# Shaping a minibinder for a ToxN/AbiQ family toxin

The target, a type III toxin-antitoxin system ToxN/AbiQ family toxin from Eubacteriales: MELYEVTEAYVSYLRKFEPKKILSNADQKNTRKFIGLIVKKGKYNYVVPLSSPKYGKDFAINGYTGDKLPADYSTKKYKKDICLLKDTTEPVVFMYSKDTDGIDFYSKIQCNNMIPVPESELIKVDVNAESDVAYKALLQKEINFVRKNETTIIKKHINPVYNNRINNRMNIGYIRAATPDFKLLEQKCDEWEKNHPKIEK

The starting binder, 85 residues long: SLEILKEAIEVLKKFFEKYGEEAEEVKEEFEKLYKEFEKDPSKENQEKLKKAVKGFQIYMRATQHLFDDEAEKYLRKLVKLDEKL

Folding the sequences together gives this model.
């Protein structure tokens, strides 16, 4: 998996149909980054949005309000409160690094907000071209984390969200309420492609 | 305890009073569970509401883009209450 951006025109188009469940194309001061490509039904290129962690909302765990968690913090306890990579089907996966003074959560993968995107609307991110030194370092950490953990992210987080939503196996009201109708989005992706060879330029 | 669960229910009621339009599907599910609990506060219906308190925390983390920063205080209150449940 690699980093991508999606055109504003396409993100705005999809948001017309699922305005509560598709993220805007901005993440703070930057264009939103996605990981992909994840092919569904042999045809649809899905990408999964990344977001900066939100202090207090993501880490409202007893005694921790967005600072580093202690290095001895149990991942089983933390997994219960925040979706970590291991042994969970939670729709939000945190990217982290661990050192002797704690655990640093620097990004999150929002699997419940994945979208199908036509190849023409994908822009591959060139990390080496990023001029902001701190942001470039973040993008490199994100790529390294995703490549290292690709199989687990796909099998334990991405595929279960997609398959459960498509097959109406999601819990009514909570995860389903956070996840778009992928069949609808696939139809709208097909309609985009049909209509845009004439408009493209 | 039951007192902690009732306190968590009140936090959810206040949240849905302010953000019910944004969270309509979750509000409808909560109200259904709460009505069952009011009618019959059995251990089974208490456990369903405890599961709803946990599910709401996952929902809030998955939908942060829908809510303003003030919504965060309700999540913080629920996390602390859930630790005691």
């Amino acid at each position: 998996m690699e980093l991508y951006e999606v055109t504003e025109a396409y993100v705005s188009y999809l948001r017309k149909f699922e305005p509560k469940k598709i993220l805007s194309n901005a993440d703070q001061k930057n264009t939103r980054k996605f990981i992909g490509l994840i092919v569904k039904k042999g045809k649809y290129n899905y990408v999964v949005p990344l977001s900066s962690p939100k202090y207090g909302k993501d880490f409202a765990i007893n005694g921790y309000t967005g600072d580093k968690l202690p290095a001895d913090y149990s991942t089983k306890k933390y997994k219960k409160d925040i979706c970590l990579l291991k042994d969970t089907t939670e729709p939000v996966v945190f990217m982290y690094s661990k050192d002797t003074d704690g655990i640093d959560f620097y990004s999150k993968i929002q699997c419940n907000n994945m979208i199908p995107v036509p190849e023409s609307e994908l822009i591959k991110v060139d990390v080496n071209a990023e001029s902001d030194v701190a942001y470039k370092a973040l993008l490199q950490k994100e790529i390294n984390f995703v490549r290292k953990n690709e199989t687990t992210i796909i099998k334990k987080h991405i595929n279960p969200v997609y398959n459960n939503r498509i097959n109406n196996r999601m819990n009514i009201g909570y995860i389903r309420a956070a996840t778009p109708d992928f069949k609808l989005l696939e139809q709208k992706c097909d309609e985009w492609e049909k209509n845009h060879p004439k408009i493209e330029k | 305890s039951l007192e902690i669960l009732k306190e968590a229910i009140e936090v959810l009621k206040k949240f849905f009073e302010k953000y019910g339009e944004e969270a309509e599907e979750v509000k409808e599910e909560f109200e259904k569970l709460y009505k069952e609990f009011e009618k019959d506060p059995s251990k089974e219906n208490q456990e369903k509401l405890k599961k709803a308190v946990k599910g709401f925390q996952i929902y809030m983390r998955a939908t942060q883009h829908l809510f303003d920063d003030e919504a965060e205080k309700y999540l913080r209150k629920l996390v602390k209450l859930d630790e005691k449940l």

The site combines lysine-rich target loops, bearing Lys20, Lys21 and Lys57, with a less polar helical patch at Tyr174, Ala177 and Ala178. All three binder helices touch the target. Every structure and outcome here comes from computation, not measurement. Each trial is compared with the baseline, the best design up to that point.

## 1. Glu25 to Lys and Arg61 to Met

Would Glu25 to Lys with Arg61 to Met be expected to raise or lower binding? Lower it sharply, most likely. Binder Glu25, in helix 1, forms a salt bridge with target Lys21, while Arg61, in helix 2, only grazes the target. The variant has no reliable bound structure. Repulsion from Lys21 is plausible, but the mutations' effects cannot be separated.

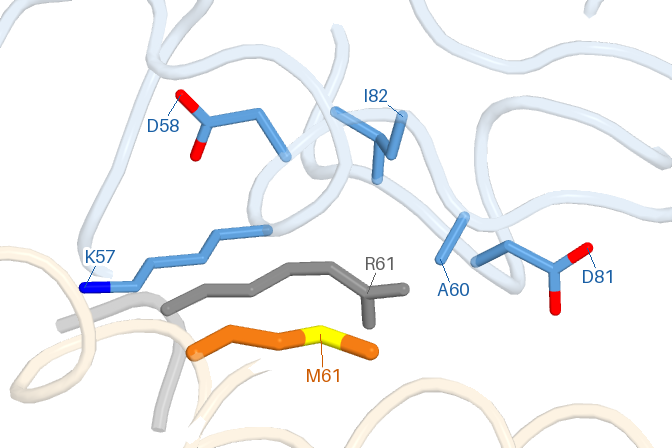
Arg61 to Met is overlaid on the baseline pose near target Lys57, Asp58 and Asp81, with the old side chain gray, the new one orange and target residues blue. Only one of the repeated predictions is pictured each time, with dashes for its possible hydrogen bonds; a bond that most other predictions lack is treated as absent in the text.

## 2. Tyr59 to Phe and Gln64 to Lys

Is Tyr59 to Phe with Gln64 to Lys likely to strengthen binding? No, it probably weakens it greatly. In binder helix 2, Tyr59 rests against target Tyr174, Ala177 and Ala178, and Gln64 hydrogen-bonds to target Asp58 beside Lys54 and Lys57. The variant cannot be placed with confidence. Either the lost hydroxyl or the added positive charge among lysines could be responsible.

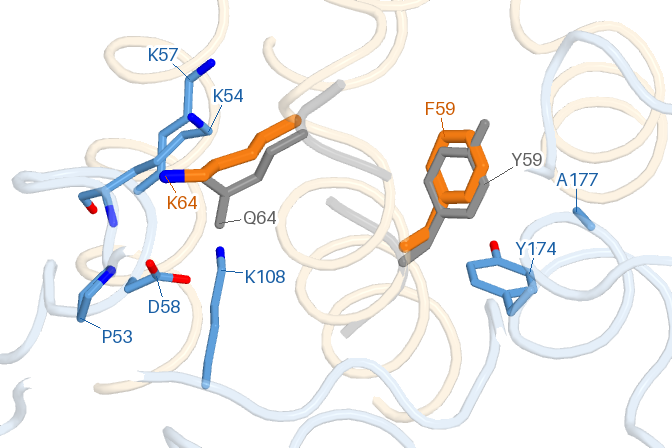
Tyr59 to Phe and Gln64 to Lys are overlaid on the baseline pose near target Lys57, Asp58 and Tyr174.

## 3. Thr63 to Ile

If built, would the Thr63 to Ile variant beat the baseline? Probably not; it would fall far short. Binder Thr63, in helix 2, touches target Ala178, and no dependable pose emerges with isoleucine. A branched side chain without a polar group may suit this spot poorly.

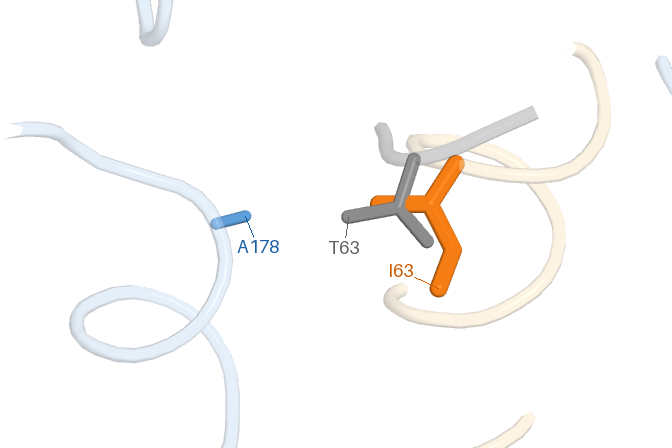
Thr63 to Ile is overlaid on the baseline pose beside target Ala178.

## 4. Ala62 to Asn

Would Ala62 to Asn make the binder better? Probably not; it looks worse. The backbone of binder Ala62 hydrogen-bonds to target Asn112, bringing helix 2 close to the surface. Asparagine may be too large for that approach, although the variant's placement is uncertain.

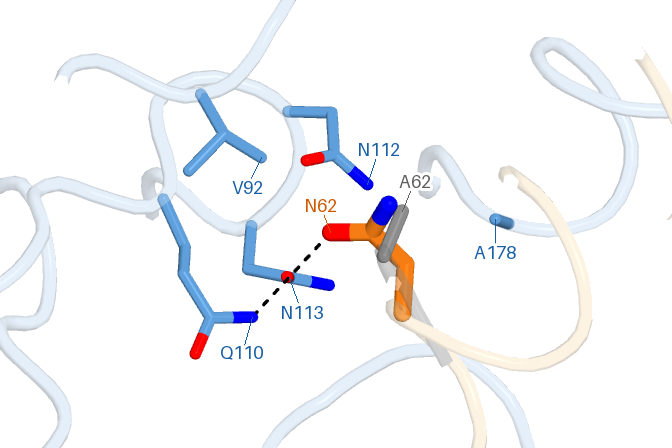
Ala62 to Asn is shown with target Val92, Gln110 and Asn112.

## 5. Glu25 to Tyr

Does Glu25 to Tyr reduce predicted binding? Yes, by a wide margin. Binder Glu25 pairs with target Lys21 and lies against Ala177, whereas the variant finds no convincing pose. Neutral tyrosine cannot form a salt bridge, which suggests that the charge matters.

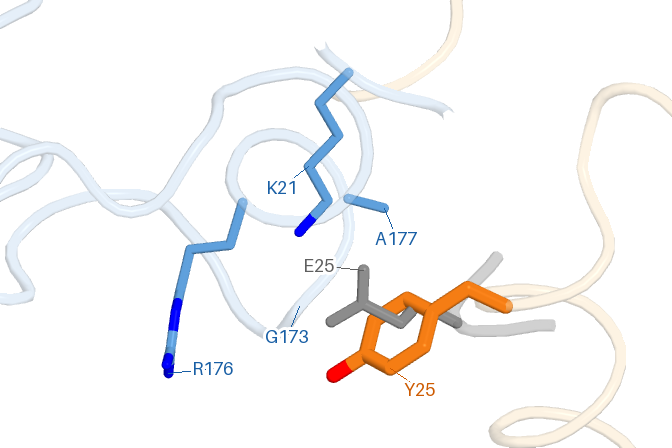
Glu25 to Tyr appears with target Lys21, Arg176 and Ala177.

## 6. Glu72 to Phe

What verdict would you give Glu72 to Phe? Favorable; predicted binding goes up. Binder Glu72, in helix 3, lies against target Gly56 and Lys57 without forming a salt bridge. Phenylalanine keeps the Lys57 contact, and binder Arg76 gains a hydrogen bond to the Gly56 backbone. A flat ring may be a better partner for the lysine's long hydrocarbon stem. Phe72 joins the baseline.

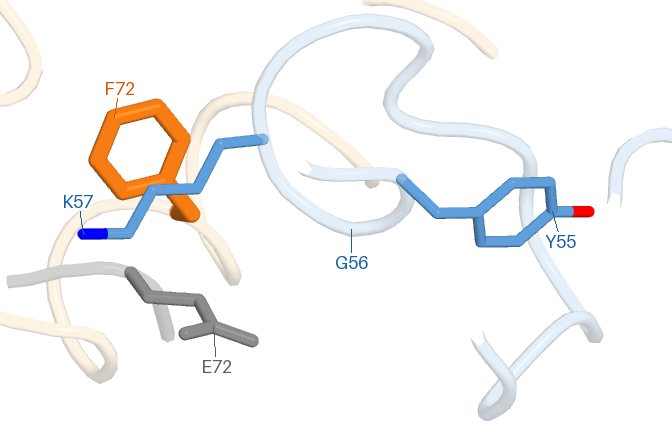
Glu72 to Phe is drawn beside target Tyr55, Gly56 and Lys57.

## 7. Glu25 to Tyr alongside Phe72

With Phe72 in place, would Glu25 to Tyr be expected to raise or lower binding? Most likely lower it, and steeply. Binder Tyr25 still touches target Ala177, but the salt bridge to Lys21 is gone. Packing alone apparently cannot replace that charge pair.

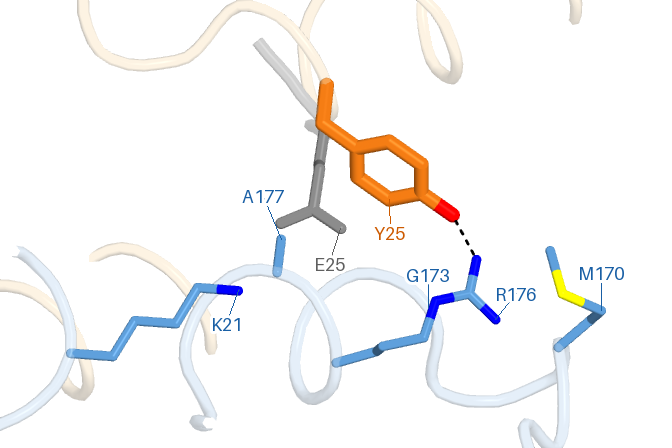
Glu25 to Tyr is shown among target Lys21, Met170 and Ala177.

## 8. Arg61 to Ile

Is Arg61 to Ile likely to strengthen binding? Yes, the predicted gain is large. Binder Arg61 merely brushes target Lys57 and Asp58, whereas isoleucine settles against Lys86, Val92 and Phe94. Binder Arg76 also picks up target Leu85. The likely benefit is that a compact nonpolar side chain covers hydrophobic strand residues that arginine leaves unused. Ile61 is carried forward with Phe72.

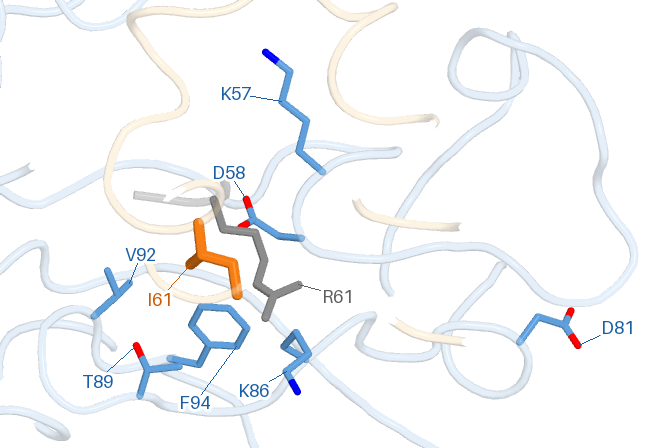
Arg61 to Ile appears with target Asp58, Lys86, Val92 and Phe94.

## 9. Gly55 to Ile and Gln57 to Tyr

Would a variant built with Gly55 to Ile and Gln57 to Tyr beat the baseline? Probably not; it would fall short. In binder helix 2, Gly55 hardly reaches target Tyr174, while isoleucine meets both Ile172 and Tyr174. Binder Tyr57 leans on target Lys86 but loses glutamine's hydrogen bond to it. The added packing may not repay that loss, though neither mutation is tested alone.

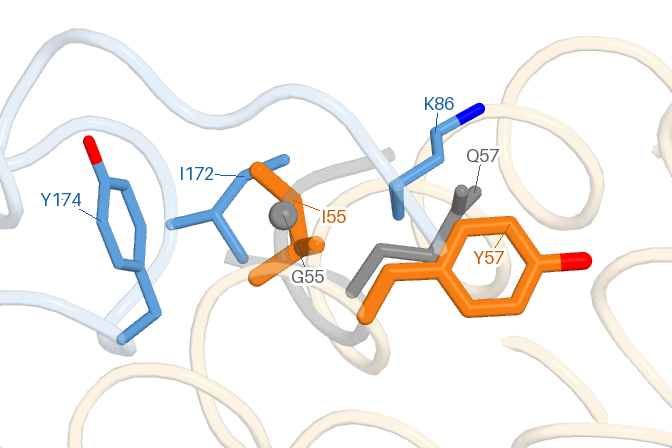
Gly55 to Ile and Gln57 to Tyr are shown with target Lys86, Ile172 and Tyr174.

## 10. Gln64 to Arg and Arg76 to Leu

Would Gln64 to Arg with Arg76 to Leu make the binder better? Probably not; it looks much worse. Binder Gln64 hydrogen-bonds to target Asp58 and Lys108, which arginine only skims. Binder Arg76 engages the target's Gly56 backbone and Leu85, while leucine makes no lasting contact. Both losses could contribute.

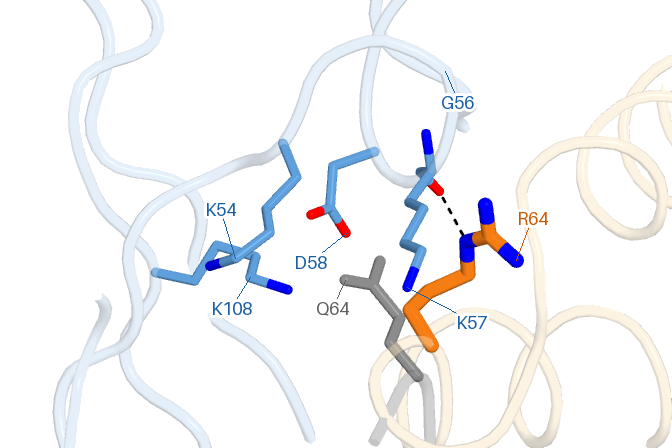
Gln64 to Arg is drawn near target Lys57, Asp58 and Lys108.

## 11. Phe72 to Leu

Does Phe72 to Leu reduce predicted binding? Yes, severely. Binder Leu72 still meets target Lys57 and adds Gly56, so the contacts do not explain the drop. The ring's shape or aromatic character may matter more than hydrophobicity alone.

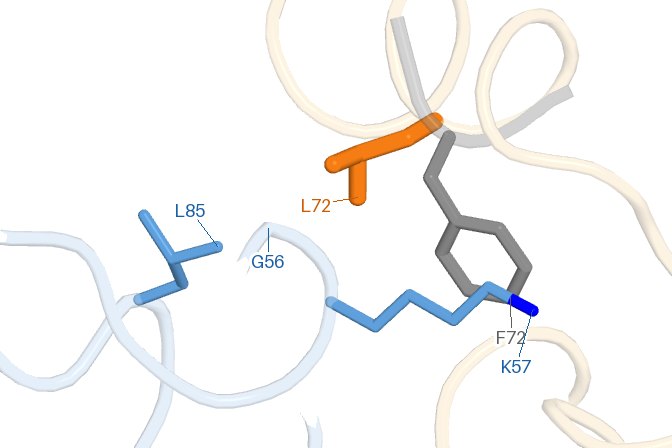
Phe72 to Leu appears beside target Gly56, Lys57 and Leu85.

## 12. Ile61 to Asp and Asp69 to Trp

How would you judge Ile61 to Asp with Asp69 to Trp? Unfavorable; modelled binding falls a long way. Binder Asp61 gains a salt bridge to target Lys86 but gives up Val92 and Phe94. In helix 3, binder Trp69 touches target Gly56 in place of aspartate's salt bridge to Lys57. Lost hydrophobic packing, the lost Lys57 pairing or both may outweigh the new bridge.

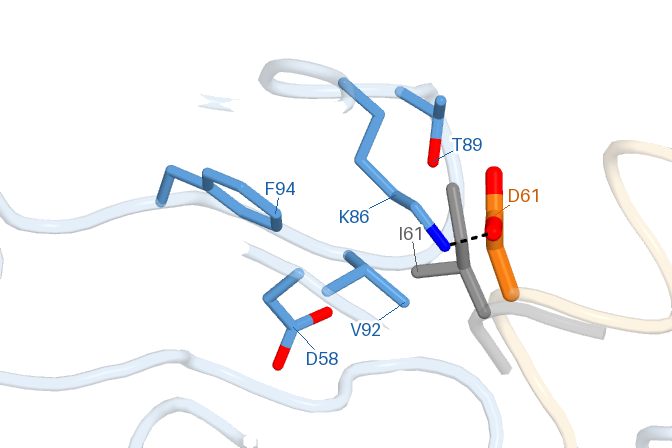
Ile61 to Asp is shown with target Lys86, Val92 and Phe94.

## 13. Thr63 to Gln and Leu75 to Phe

Would Thr63 to Gln with Leu75 to Phe be expected to raise or lower binding? Raise it, most likely. Binder Gln63 keeps threonine's contact with target Ala178 and adds hydrogen bonds to Asn112, Asn113 and the Lys20 backbone. In helix 3, binder Leu75 scarcely reaches target Lys57, whereas phenylalanine rests on Leu85. The amide's reach and the ring's broad surface may both help, and both mutations enter the baseline.

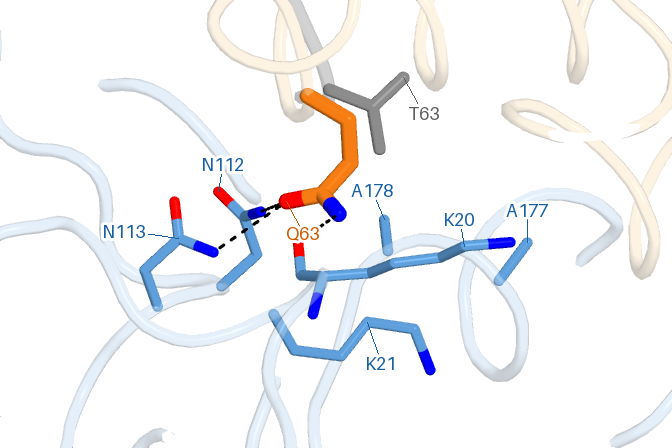
Thr63 to Gln is drawn among target Lys20, Asn112, Asn113 and Ala178.

## 14. Ala62 to Phe

Is Ala62 to Phe likely to strengthen binding? No, it probably weakens it drastically. The ring spreads over target residues including Thr88, Pro91 and Val92, and binder Tyr59 gains target Tyr174. However, position 62 loses its backbone hydrogen bond to target Asn112, binder Gln63 loses its bonds to Asn112 and Asn113, and binder Ile58 leaves Pro91. Bulk here seems to pry apart a close polar fit.

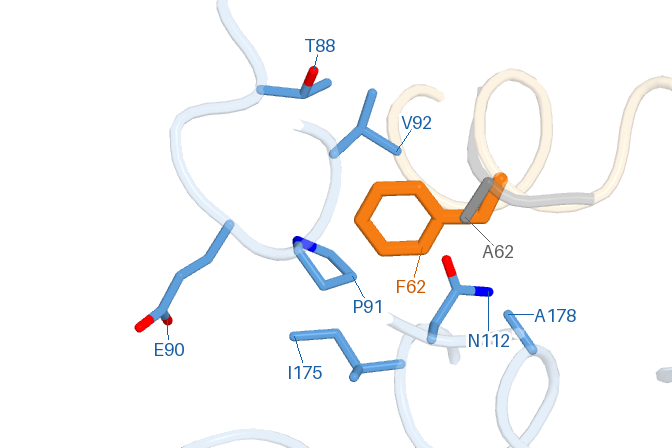
Ala62 to Phe appears with target Thr88, Pro91, Val92 and Asn112.

## 15. Tyr59 to Glu

If built, would the Tyr59 to Glu variant outdo the baseline? Probably not; it would trail far behind. Binder Tyr59 covers target Ala177 and Ala178, while glutamate touches Tyr174 instead. Binder Glu21 and Gln63 lose hydrogen bonds to target Lys20, and Gln63 also releases Asn112, although the backbone of binder Phe67 gains a bond to target Lys57. A carboxylate likely suits the alanine patch poorly, unsettling nearby contacts.

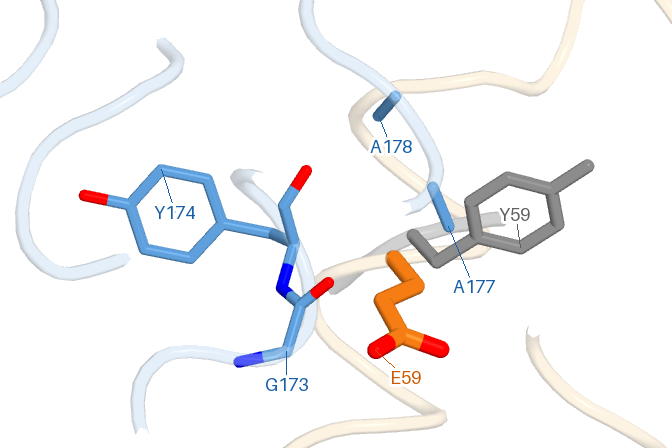
Tyr59 to Glu is shown beside target Tyr174, Ala177 and Ala178.

## 16. Glu24 to Lys

Would Glu24 to Lys make the binder better? Probably not; it looks about the same. Binder Glu24, in helix 1, only brushes target Lys20, and lysine makes no persistent contact. The position seems too peripheral for charge reversal to matter, and the baseline keeps Glu24.

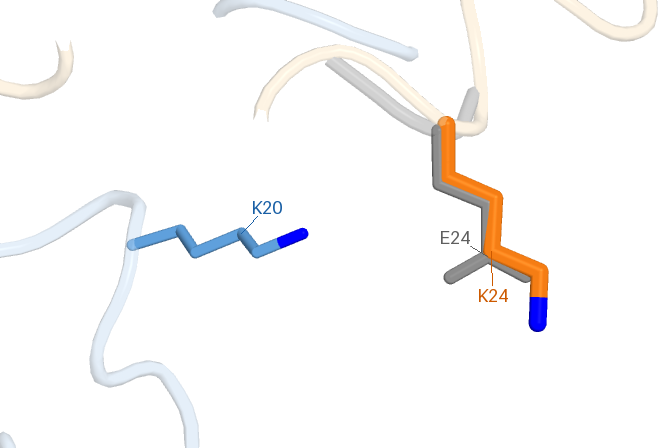
Glu24 to Lys is drawn near target Lys20.

## The best design and what the target wants

The best design comes from trial 13 and is predicted to bind far better than the start. It carries Arg61 to Ile, Thr63 to Gln, Glu72 to Phe and Leu75 to Phe.

Its sequence: SLEILKEAIEVLKKFFEKYGEEAEEVKEEFEKLYKEFEKDPSKENQEKLKKAVKGFQIYMIAQQHLFDDEAFKYFRKLVKLDEKL

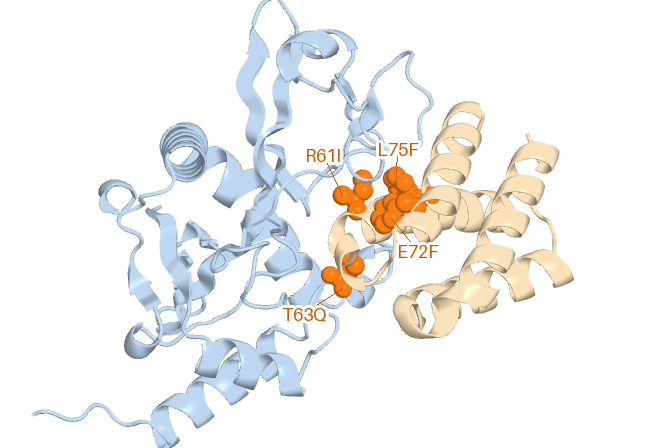
The final complex shows the target in pale blue and the binder in pale orange, with side chains that differ from the start as orange spheres.

The predictions favor an interface centered on binder helix 2. It uses tyrosine at 59 against target Ala177 and Ala178, nonpolar isoleucine at 61 against target Val92, and a small residue at 62 so the backbone can approach target Asn112. Glutamines at 63 and 64 supply hydrogen bonds, though the evidence for each comes from paired mutations.

On the flanking helices, the predictions favor glutamate at 25 opposite target Lys21 and a phenylalanine ring at 72 against target Lys57. Binder Asp69 also pairs with that lysine, and Phe75 and Arg76 cover target Leu85, but their separate contributions are untested.

The changes to avoid, by these predictions, are removing the negative charge at binder position 25, putting an acid at 59, enlarging 62, and using isoleucine at 63 or leucine at 72. Extra packing tends to be a poor trade when it costs existing hydrogen bonds or salt bridges.